# Building a helical binder for an exposed strand in a DUF538 protein

The target is a DUF538 domain-containing protein from the flowering-plant group Mesangiospermae. The binder is a 65-residue helical minibinder. Both the structures and the binding outcomes described here are predictions from computed models of the two chains together, not measurements.

Target sequence: MSQQVIANHRENAEVYTDPVVCKQKSLELLKEINMPNGLLPLEDIVEVGRNPETGFVWLKQNKAKEHKFKKIGKLVWYDTEVTAFVEDRRMKKLTGVKSKEILIWVTLSDITISDPESKKISFGTPTGLSRSFPVSAFEEEEEEEKEEKEEEKK

Starting binder sequence: DIEEELEWLFEYFEKVSSDFLEAILAELREELKKLDEDDEEMRIIIFMLMDFVIYLLEERRREEQ

Structure prediction before any mutation:
């Protein structure tokens, strides 16, 4: 399913396959769209693509990952292929991401920061429901960025 | 707050498909089997979720008549 959408948007896309570059490009994407740098904590990214004409982005990793955002106590699951259409402070038609609500994995389809002054980030479902959390829960320290730079040198 | 999270989840259940509700119900049954007998609070929560999902599925079945 996502492979077909990715193929449809690949023609004019910037595509990267080096793991070190992929991690760097994922962080650059988040910064460019004014999203917190820890929003996509993918470890093993093997491909990142971005179509500037359509805003479509995709990130591929070797295996799905569960990540716990400790400040808000939420477990989020990231599939081997994560895709979205991006614009400033928004990821639309998001695929490959679920959050655990009590015991239930809920599919997420939208991530939005509507008012940057509120310092809240909202996660929406395909059904139109959403939940909001502090943006700070998804920010990473500079120490982690320093470690990524050292990894890139290798 | 668990009460707010449950209310949100109930609203979510009302909006998803019956096929999806059936999958949720199956998952809840498995979670109940795994649950420690001493975790009475989570057991009650699972029962509340299951009861509501069953209620929704029955209501939808009646409406399809």

The site poses a mixed chemical problem. Its middle is greasy, with Ile102, Leu103 and Ile104 in a row and Val106 and Leu129 nearby. Around them sit charged residues, Lys74, Lys100, Glu101 and Arg131, along with the small polar side chains of Thr125, Thr127 and Ser130. A binder has to cover the greasy part without leaving the charges badly matched. In the starting model, helix 1 of the binder supplies most of the contacts, while helices 2 and 3 reach Ile104 and Leu103.

## 1. E5Y + F13M + K15R

All three swaps fell on helix 1. The binder's Glu5 paired with Lys74, hydrogen-bonded to the backbone of Ile102 and lay against that residue's side chain, though close to the like-charged Glu101. Phe13 covered Ile104, and Lys15 rested on Thr127 and Leu129.

The triple mutant ranked far worse than the starting design, which stayed the running best. The model gave no trustworthy placement for the new side chains. Losing the negative charge opposite Lys74 may have contributed, but the three swaps can't be separated.

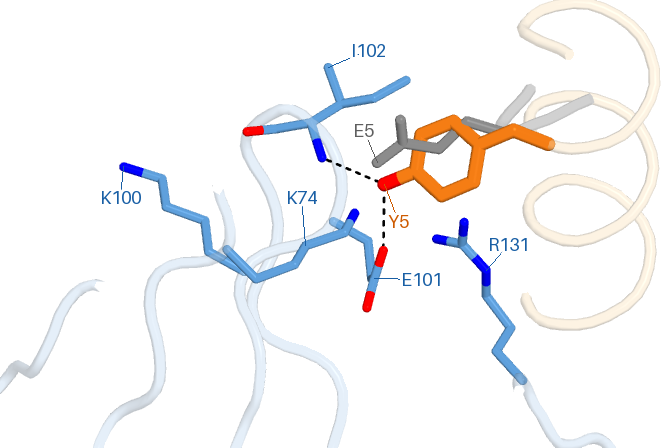
Close-up of E5Y, with the old side chain in gray, the new one in orange and target residues Lys74, Lys100, Glu101, Ile102 and Arg131 in blue. Each close-up shows one of several predicted models, with close polar atoms joined by dashes; some don't hold up in repeat predictions, and the text doesn't count them.

## 2. W8I

Trp8, on helix 1, touched Glu101, Val106, Thr125, Leu129 and Arg131, and its side chain hydrogen-bonded to the backbone of Ser130.

The swap was computed to be unfavorable, and the starting design was kept. Ile8 still met Glu101, Leu129 and Arg131 but lost Val106, Thr125 and the hydrogen bond. A new salt bridge from the binder's Glu4 to Arg131 did not make up the difference. Isoleucine is probably too small, and it has no polar group to replace the lost bond.

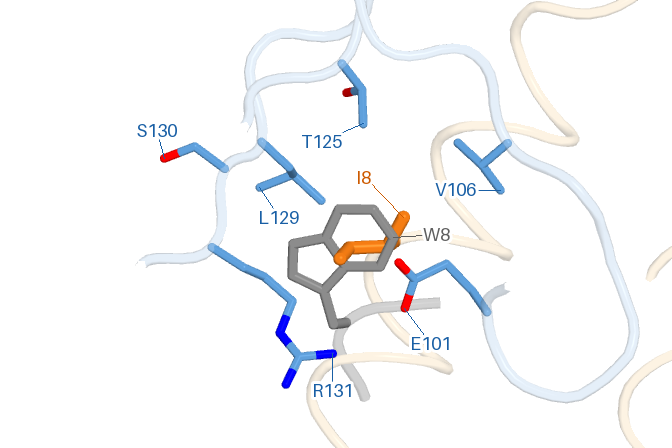
Close-up of W8I with target residues Glu101, Val106, Thr125, Leu129, Ser130 and Arg131.

## 3. E11I + F13L + K15W

This mutant changed three helix 1 positions. Glu11 lay against Leu129, Phe13 against Ile104, and Lys15 against Thr127 and Leu129.

It ranked worse than the running best, which did not change. Ile11 kept Leu129, but Leu13 had no lasting contact with the target, and Trp15 held Thr127 while losing Leu129. Ile24, on helix 2, picked up Ile104. The shorter reach of Leu13 is one plausible cause, though the swaps were not tested apart.

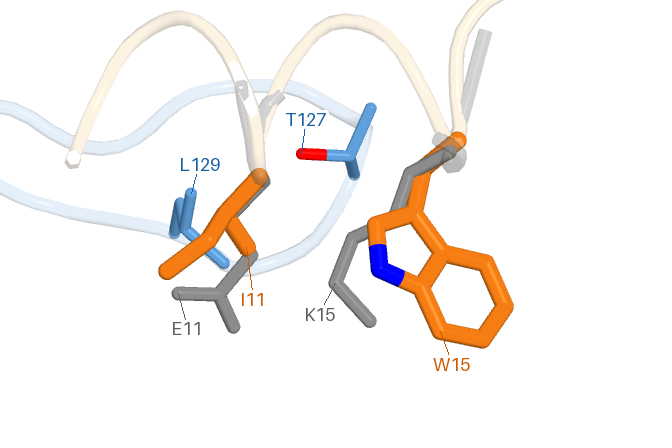
Close-up of K15W and E11I beside target residues Thr127 and Leu129.

## 4. E5S + Y12H + I45E

Glu5 held the same contacts with Lys74 and Ile102 as before. Tyr12, also on helix 1, covered Val106, Thr125 and Thr127. Ile45, on helix 3, only grazed Ile102.

Together the swaps were computed to be strongly unfavorable, so the starting design remained the one to beat. No reliable bound arrangement emerged for any of the three. Ser5 carries no charge to offer Lys74, and Glu45 puts a charge near a greasy residue. Either could have hurt, and the model does not say which mattered.

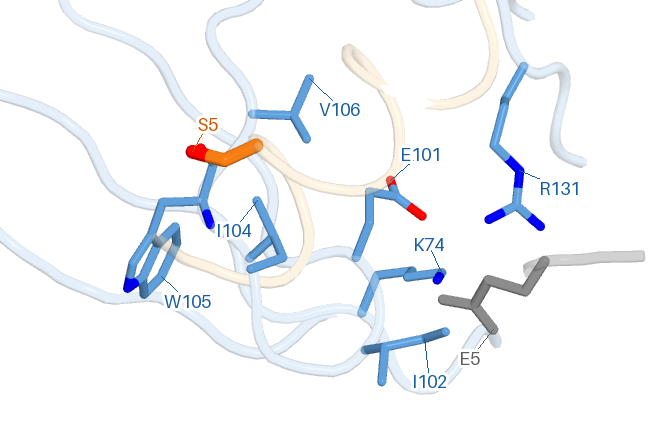
Close-up of E5S, laid onto the earlier design's pose, with target residues Lys74, Glu101, Ile102, Ile104, Trp105, Val106 and Arg131.

## 5. Y12N

Here Tyr12 was changed alone. Its ring covered the target's Val106, Thr125 and Thr127.

This single swap ranked far worse, and the running best stood. The predicted interface was no longer dependable. Asparagine is smaller, more polar and has no aromatic ring, so it probably covers Val106 poorly.

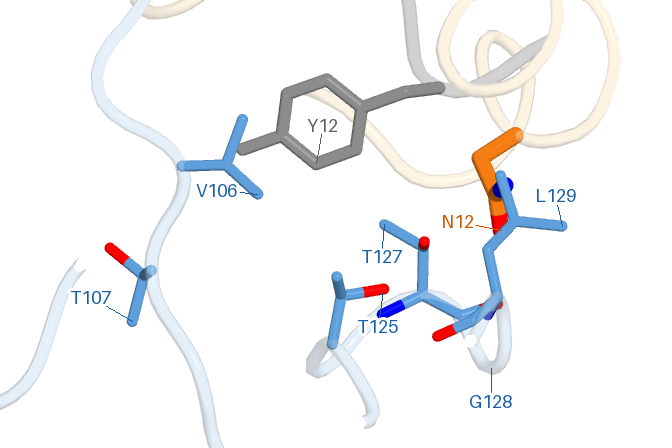
Close-up of Y12N, laid onto the earlier design's pose, with target residues Val106, Thr107, Thr125, Thr127, Gly128 and Leu129.

## 6. E5D

Glu5 came up again, this time with its negative charge kept and its side chain shortened. The old residue paired with Lys74, bonded to the backbone of Ile102 and sat near Glu101.

The mutant ranked better and became the running best, so Asp5 was carried forward. Asp5 was modeled in salt bridges with both Lys74 and Arg131, and it still touched Ile102. It gave up the backbone hydrogen bond and stayed close to Glu101, while Tyr12 lost Thr127. The second positive partner likely outweighs those losses.

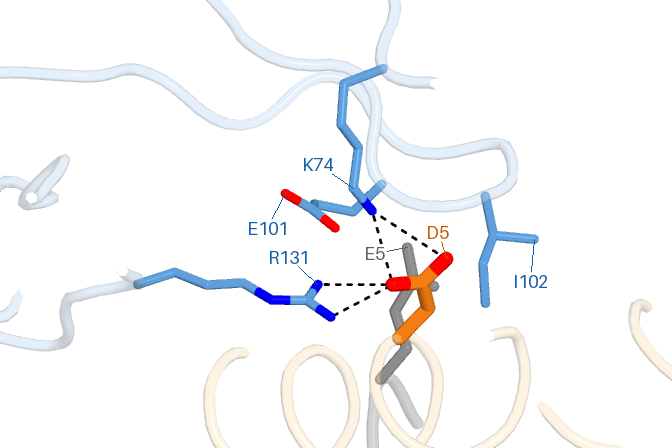
Close-up of E5D with target residues Lys74, Glu101, Ile102 and Arg131.

## 7. K15L

Lys15, near the end of helix 1, lay against Thr127 and Leu129 of the target without a charged partner.

The swap was computed to be favorable, and Leu15 joined Asp5 in the running best. Leu15 touched the same two residues. A greasy side chain probably suits Leu129 better than a charged one does.

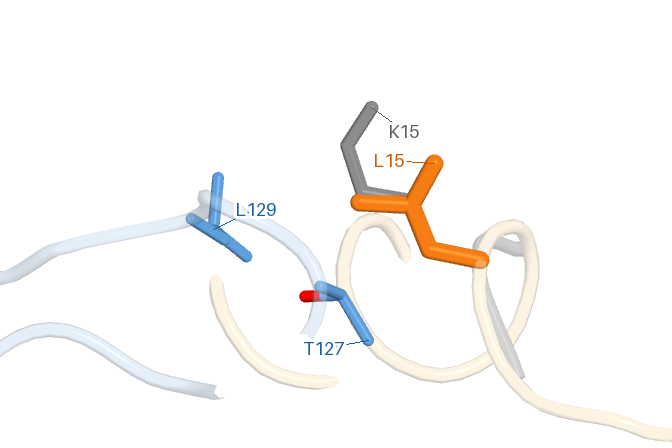
Close-up of K15L against target residues Thr127 and Leu129.

## 8. A23S

Ala23, on helix 2, had no lasting contact with the target.

The mutant ranked about level with the running best, so Ala23 was retained. Ser23 made no steady contact either, which fits a position that plays little direct part in the interface.

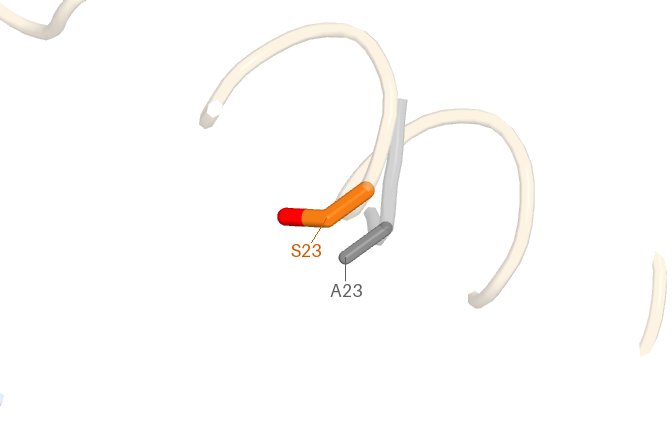
Close-up of A23S, with no target residue close enough to be drawn.

## 9. W8D

Trp8 was changed again, now to a small, negatively charged residue. In the running best it still covered Glu101, Val106, Thr125, Leu129 and Arg131 and bonded to the backbone of Ser130.

The swap ranked far worse and was not carried forward. The model lost confidence in how the binder would sit. Aspartate can't cover the greasy residues as tryptophan does, and it would bring a like charge toward Glu101.

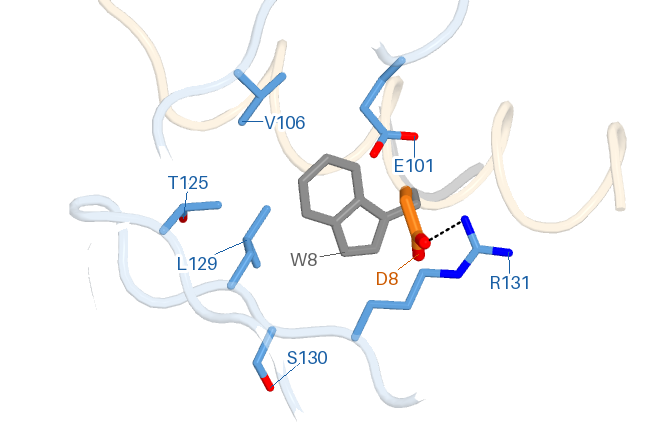
Close-up of W8D with target residues Glu101, Val106, Thr125, Leu129, Ser130 and Arg131.

## 10. D36S

Asp36 sits in a loop of the binder and had no steady contact with the target.

Removing its charge was computed to be neutral, and the running best kept Asp36. Ser36 stayed out of contact too, in keeping with the flat result.

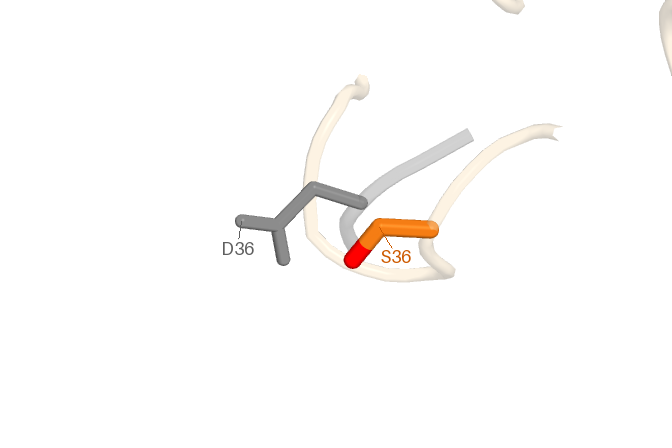
Close-up of D36S, with no target residue near enough to be drawn.

## 11. I46A + L49Q + F52K

These three swaps were on helix 3. Ile46 lay against Leu103, Leu49 only brushed Ile102, and Phe52 had no steady contact.

The triple mutant ranked better, and all three swaps entered the running best. The contacts at the changed positions don't explain the gain: Ala46 and Gln49 made only marginal contact, and Lys52 made none. Elsewhere, Glu27 on helix 2 now touched Ile104 and hydrogen-bonded to the backbone of Trp105. That may have helped, but credit can't be assigned to any one swap.

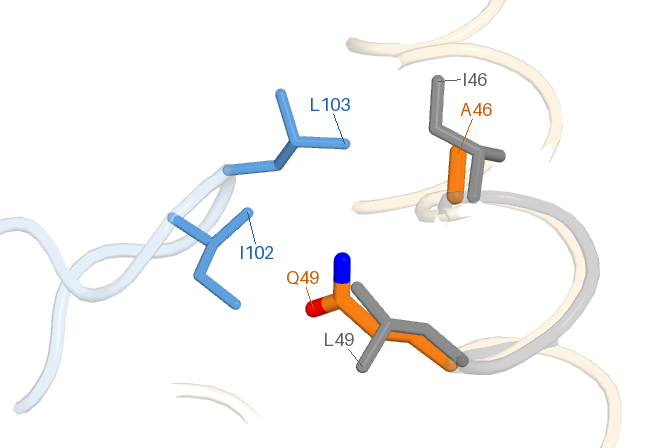
Close-up of I46A and L49Q near target residues Ile102 and Leu103.

## 12. K33A

Lys33, on helix 2, had no lasting contact with the target.

The mutant ranked about the same as the running best, and Lys33 stayed. Ala33 was equally remote from the target, so losing this positive charge seems to matter little there.

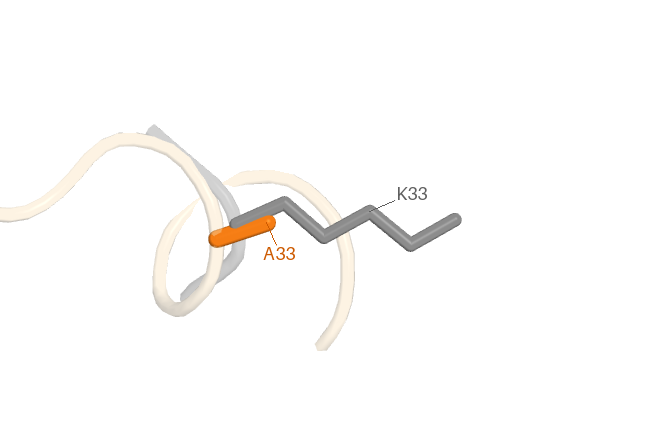
Close-up of K33A, with no target residue close enough to be drawn.

## 13. L6M + L9Y + M42T

Leu6 and Leu9 are on helix 1, and Met42 is on helix 3. Leu6 covered Ile102, Leu9 touched Glu101 and Ile104, and Met42 met Leu103.

Combined, the swaps were computed to be strongly unfavorable, and none was kept. Tyr9 actually gained contacts, reaching Ile102 and hydrogen-bonding to the backbone of Glu101 and Ile102, and Thr42 held on to Leu103. But Met6 lost its steady contact, and Trp8 no longer touched Glu101. The bulkier Tyr9 may have disturbed its neighbors, though the combination hides which swap did the harm.

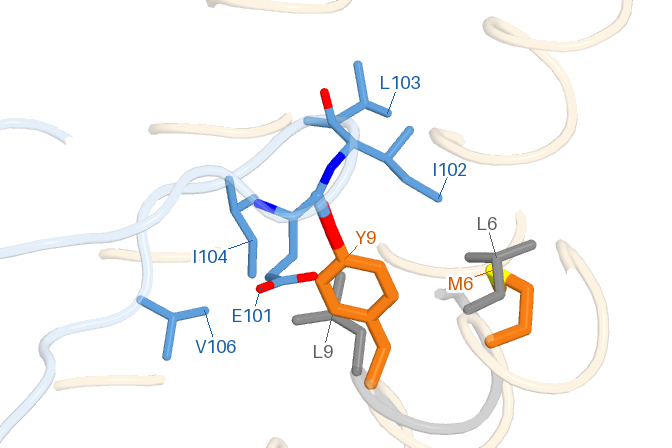
Close-up of L9Y and L6M with target residues Glu101, Ile102, Leu103, Ile104 and Val106.

## 14. S18T

Ser18, on helix 2, made no steady contact with the target.

The swap ranked level with the running best, which kept Ser18. Thr18 remained out of contact, and adding so small a group away from the target would be expected to change little.

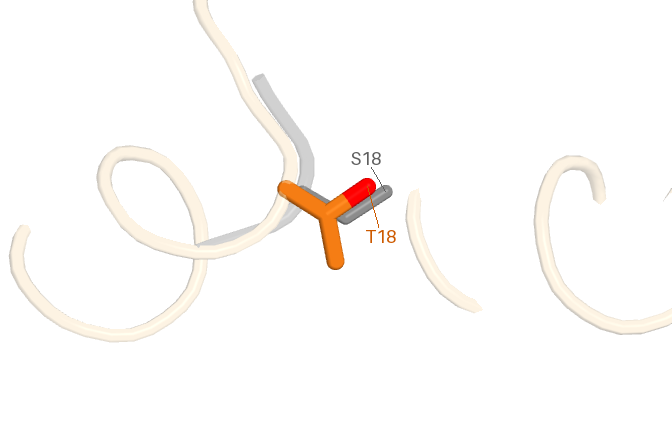
Close-up of S18T, with no target residue near enough to be drawn.

## 15. F13S

Phe13 was now changed alone. Its ring lay against Ile104.

The mutant ranked worse, and Phe13 was retained. Ser13 had no lasting contact with the target, and a new touch between Leu9 and Ile102 did not compensate. Serine is likely too small and too polar to cover Ile104.

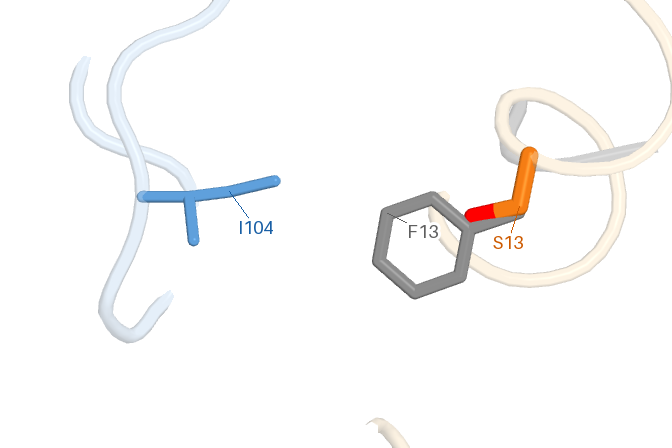
Close-up of F13S beside target residue Ile104.

## 16. L35A

Leu35, in a loop of the binder, lay against the target's Leu103.

Trimming it was computed to be unfavorable, and the running best was unchanged. Ala35 made no steady contact, probably because its side chain is too short to cover Leu103.

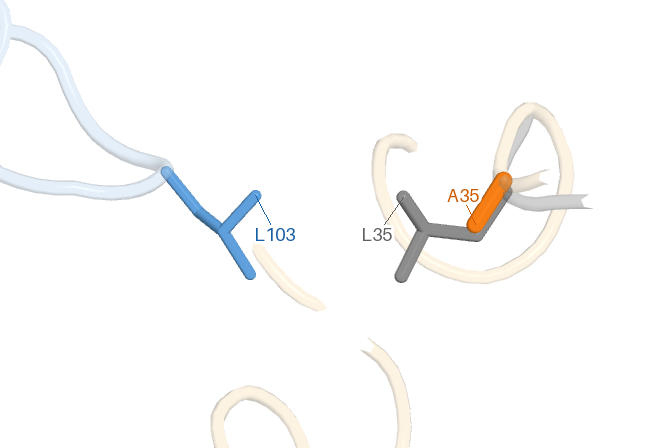
Close-up of L35A beside target residue Leu103.

## 17. L35H

The same leucine, still resting on Leu103, was swapped for a larger and more polar residue.

This mutant also ranked worse, leaving Leu35 in place. His35 only skimmed Leu103, and its polar ring is probably a poor match for that greasy side chain.

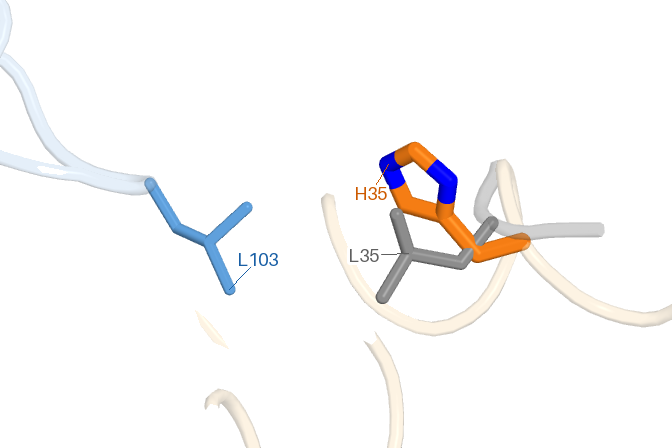
Close-up of L35H beside target residue Leu103.

## The final design

The overall best is the design that carries E5D, K15L, I46A, L49Q and F52K. It ranked far better than the starting design, and its predicted interface is a confident one.

Final binder sequence: DIEEDLEWLFEYFELVSSDFLEAILAELREELKKLDEDDEEMRIIAFMQMDKVIYLLEERRREEQ

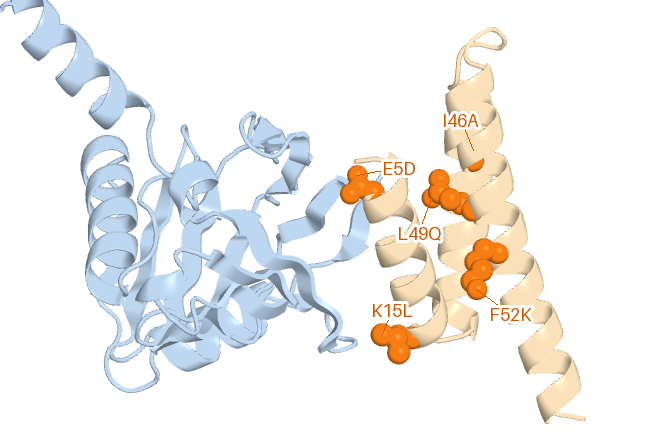
The whole final complex, with the target in pale blue, the binder in pale orange and the side chains that differ from the start as orange spheres.

## What this target wants from a binder

The predictions favor a helix 1 that carries most of the interface. Position 8 calls for a large aromatic side chain that can also hydrogen-bond: tryptophan covered Val106, Thr125 and Leu129 and reached the backbone of Ser130, while isoleucine and aspartate both ranked worse. Position 12 favors tyrosine over asparagine, and histidine also failed there, though only in company with other swaps.

Position 5 favors a short, negatively charged side chain facing Lys74 and Arg131. Uncharged replacements appeared only in combinations that ranked far worse, so the case against them is suggestive. At position 15, leucine suits Leu129 and Thr127 better than lysine does, while arginine and tryptophan were never tested alone.

The central greasy stretch favors greasy partners. Phenylalanine at 13 covers Ile104, and serine there ranked worse. Leucine at 35 covers Leu103, where both alanine and histidine fell short. Leu6 and Leu9 are best left alone for now, since their only test was a combined one that ranked far worse.

What to avoid, on these predictions, is shrinking the side chains that cover the greasy residues or putting polar ones in their place. Positions 18, 23, 33 and 36 lie away from the target and tolerated the single swaps tried. The helix 3 changes at 46, 49 and 52 are worth keeping as a set, because nothing here shows which of them helps.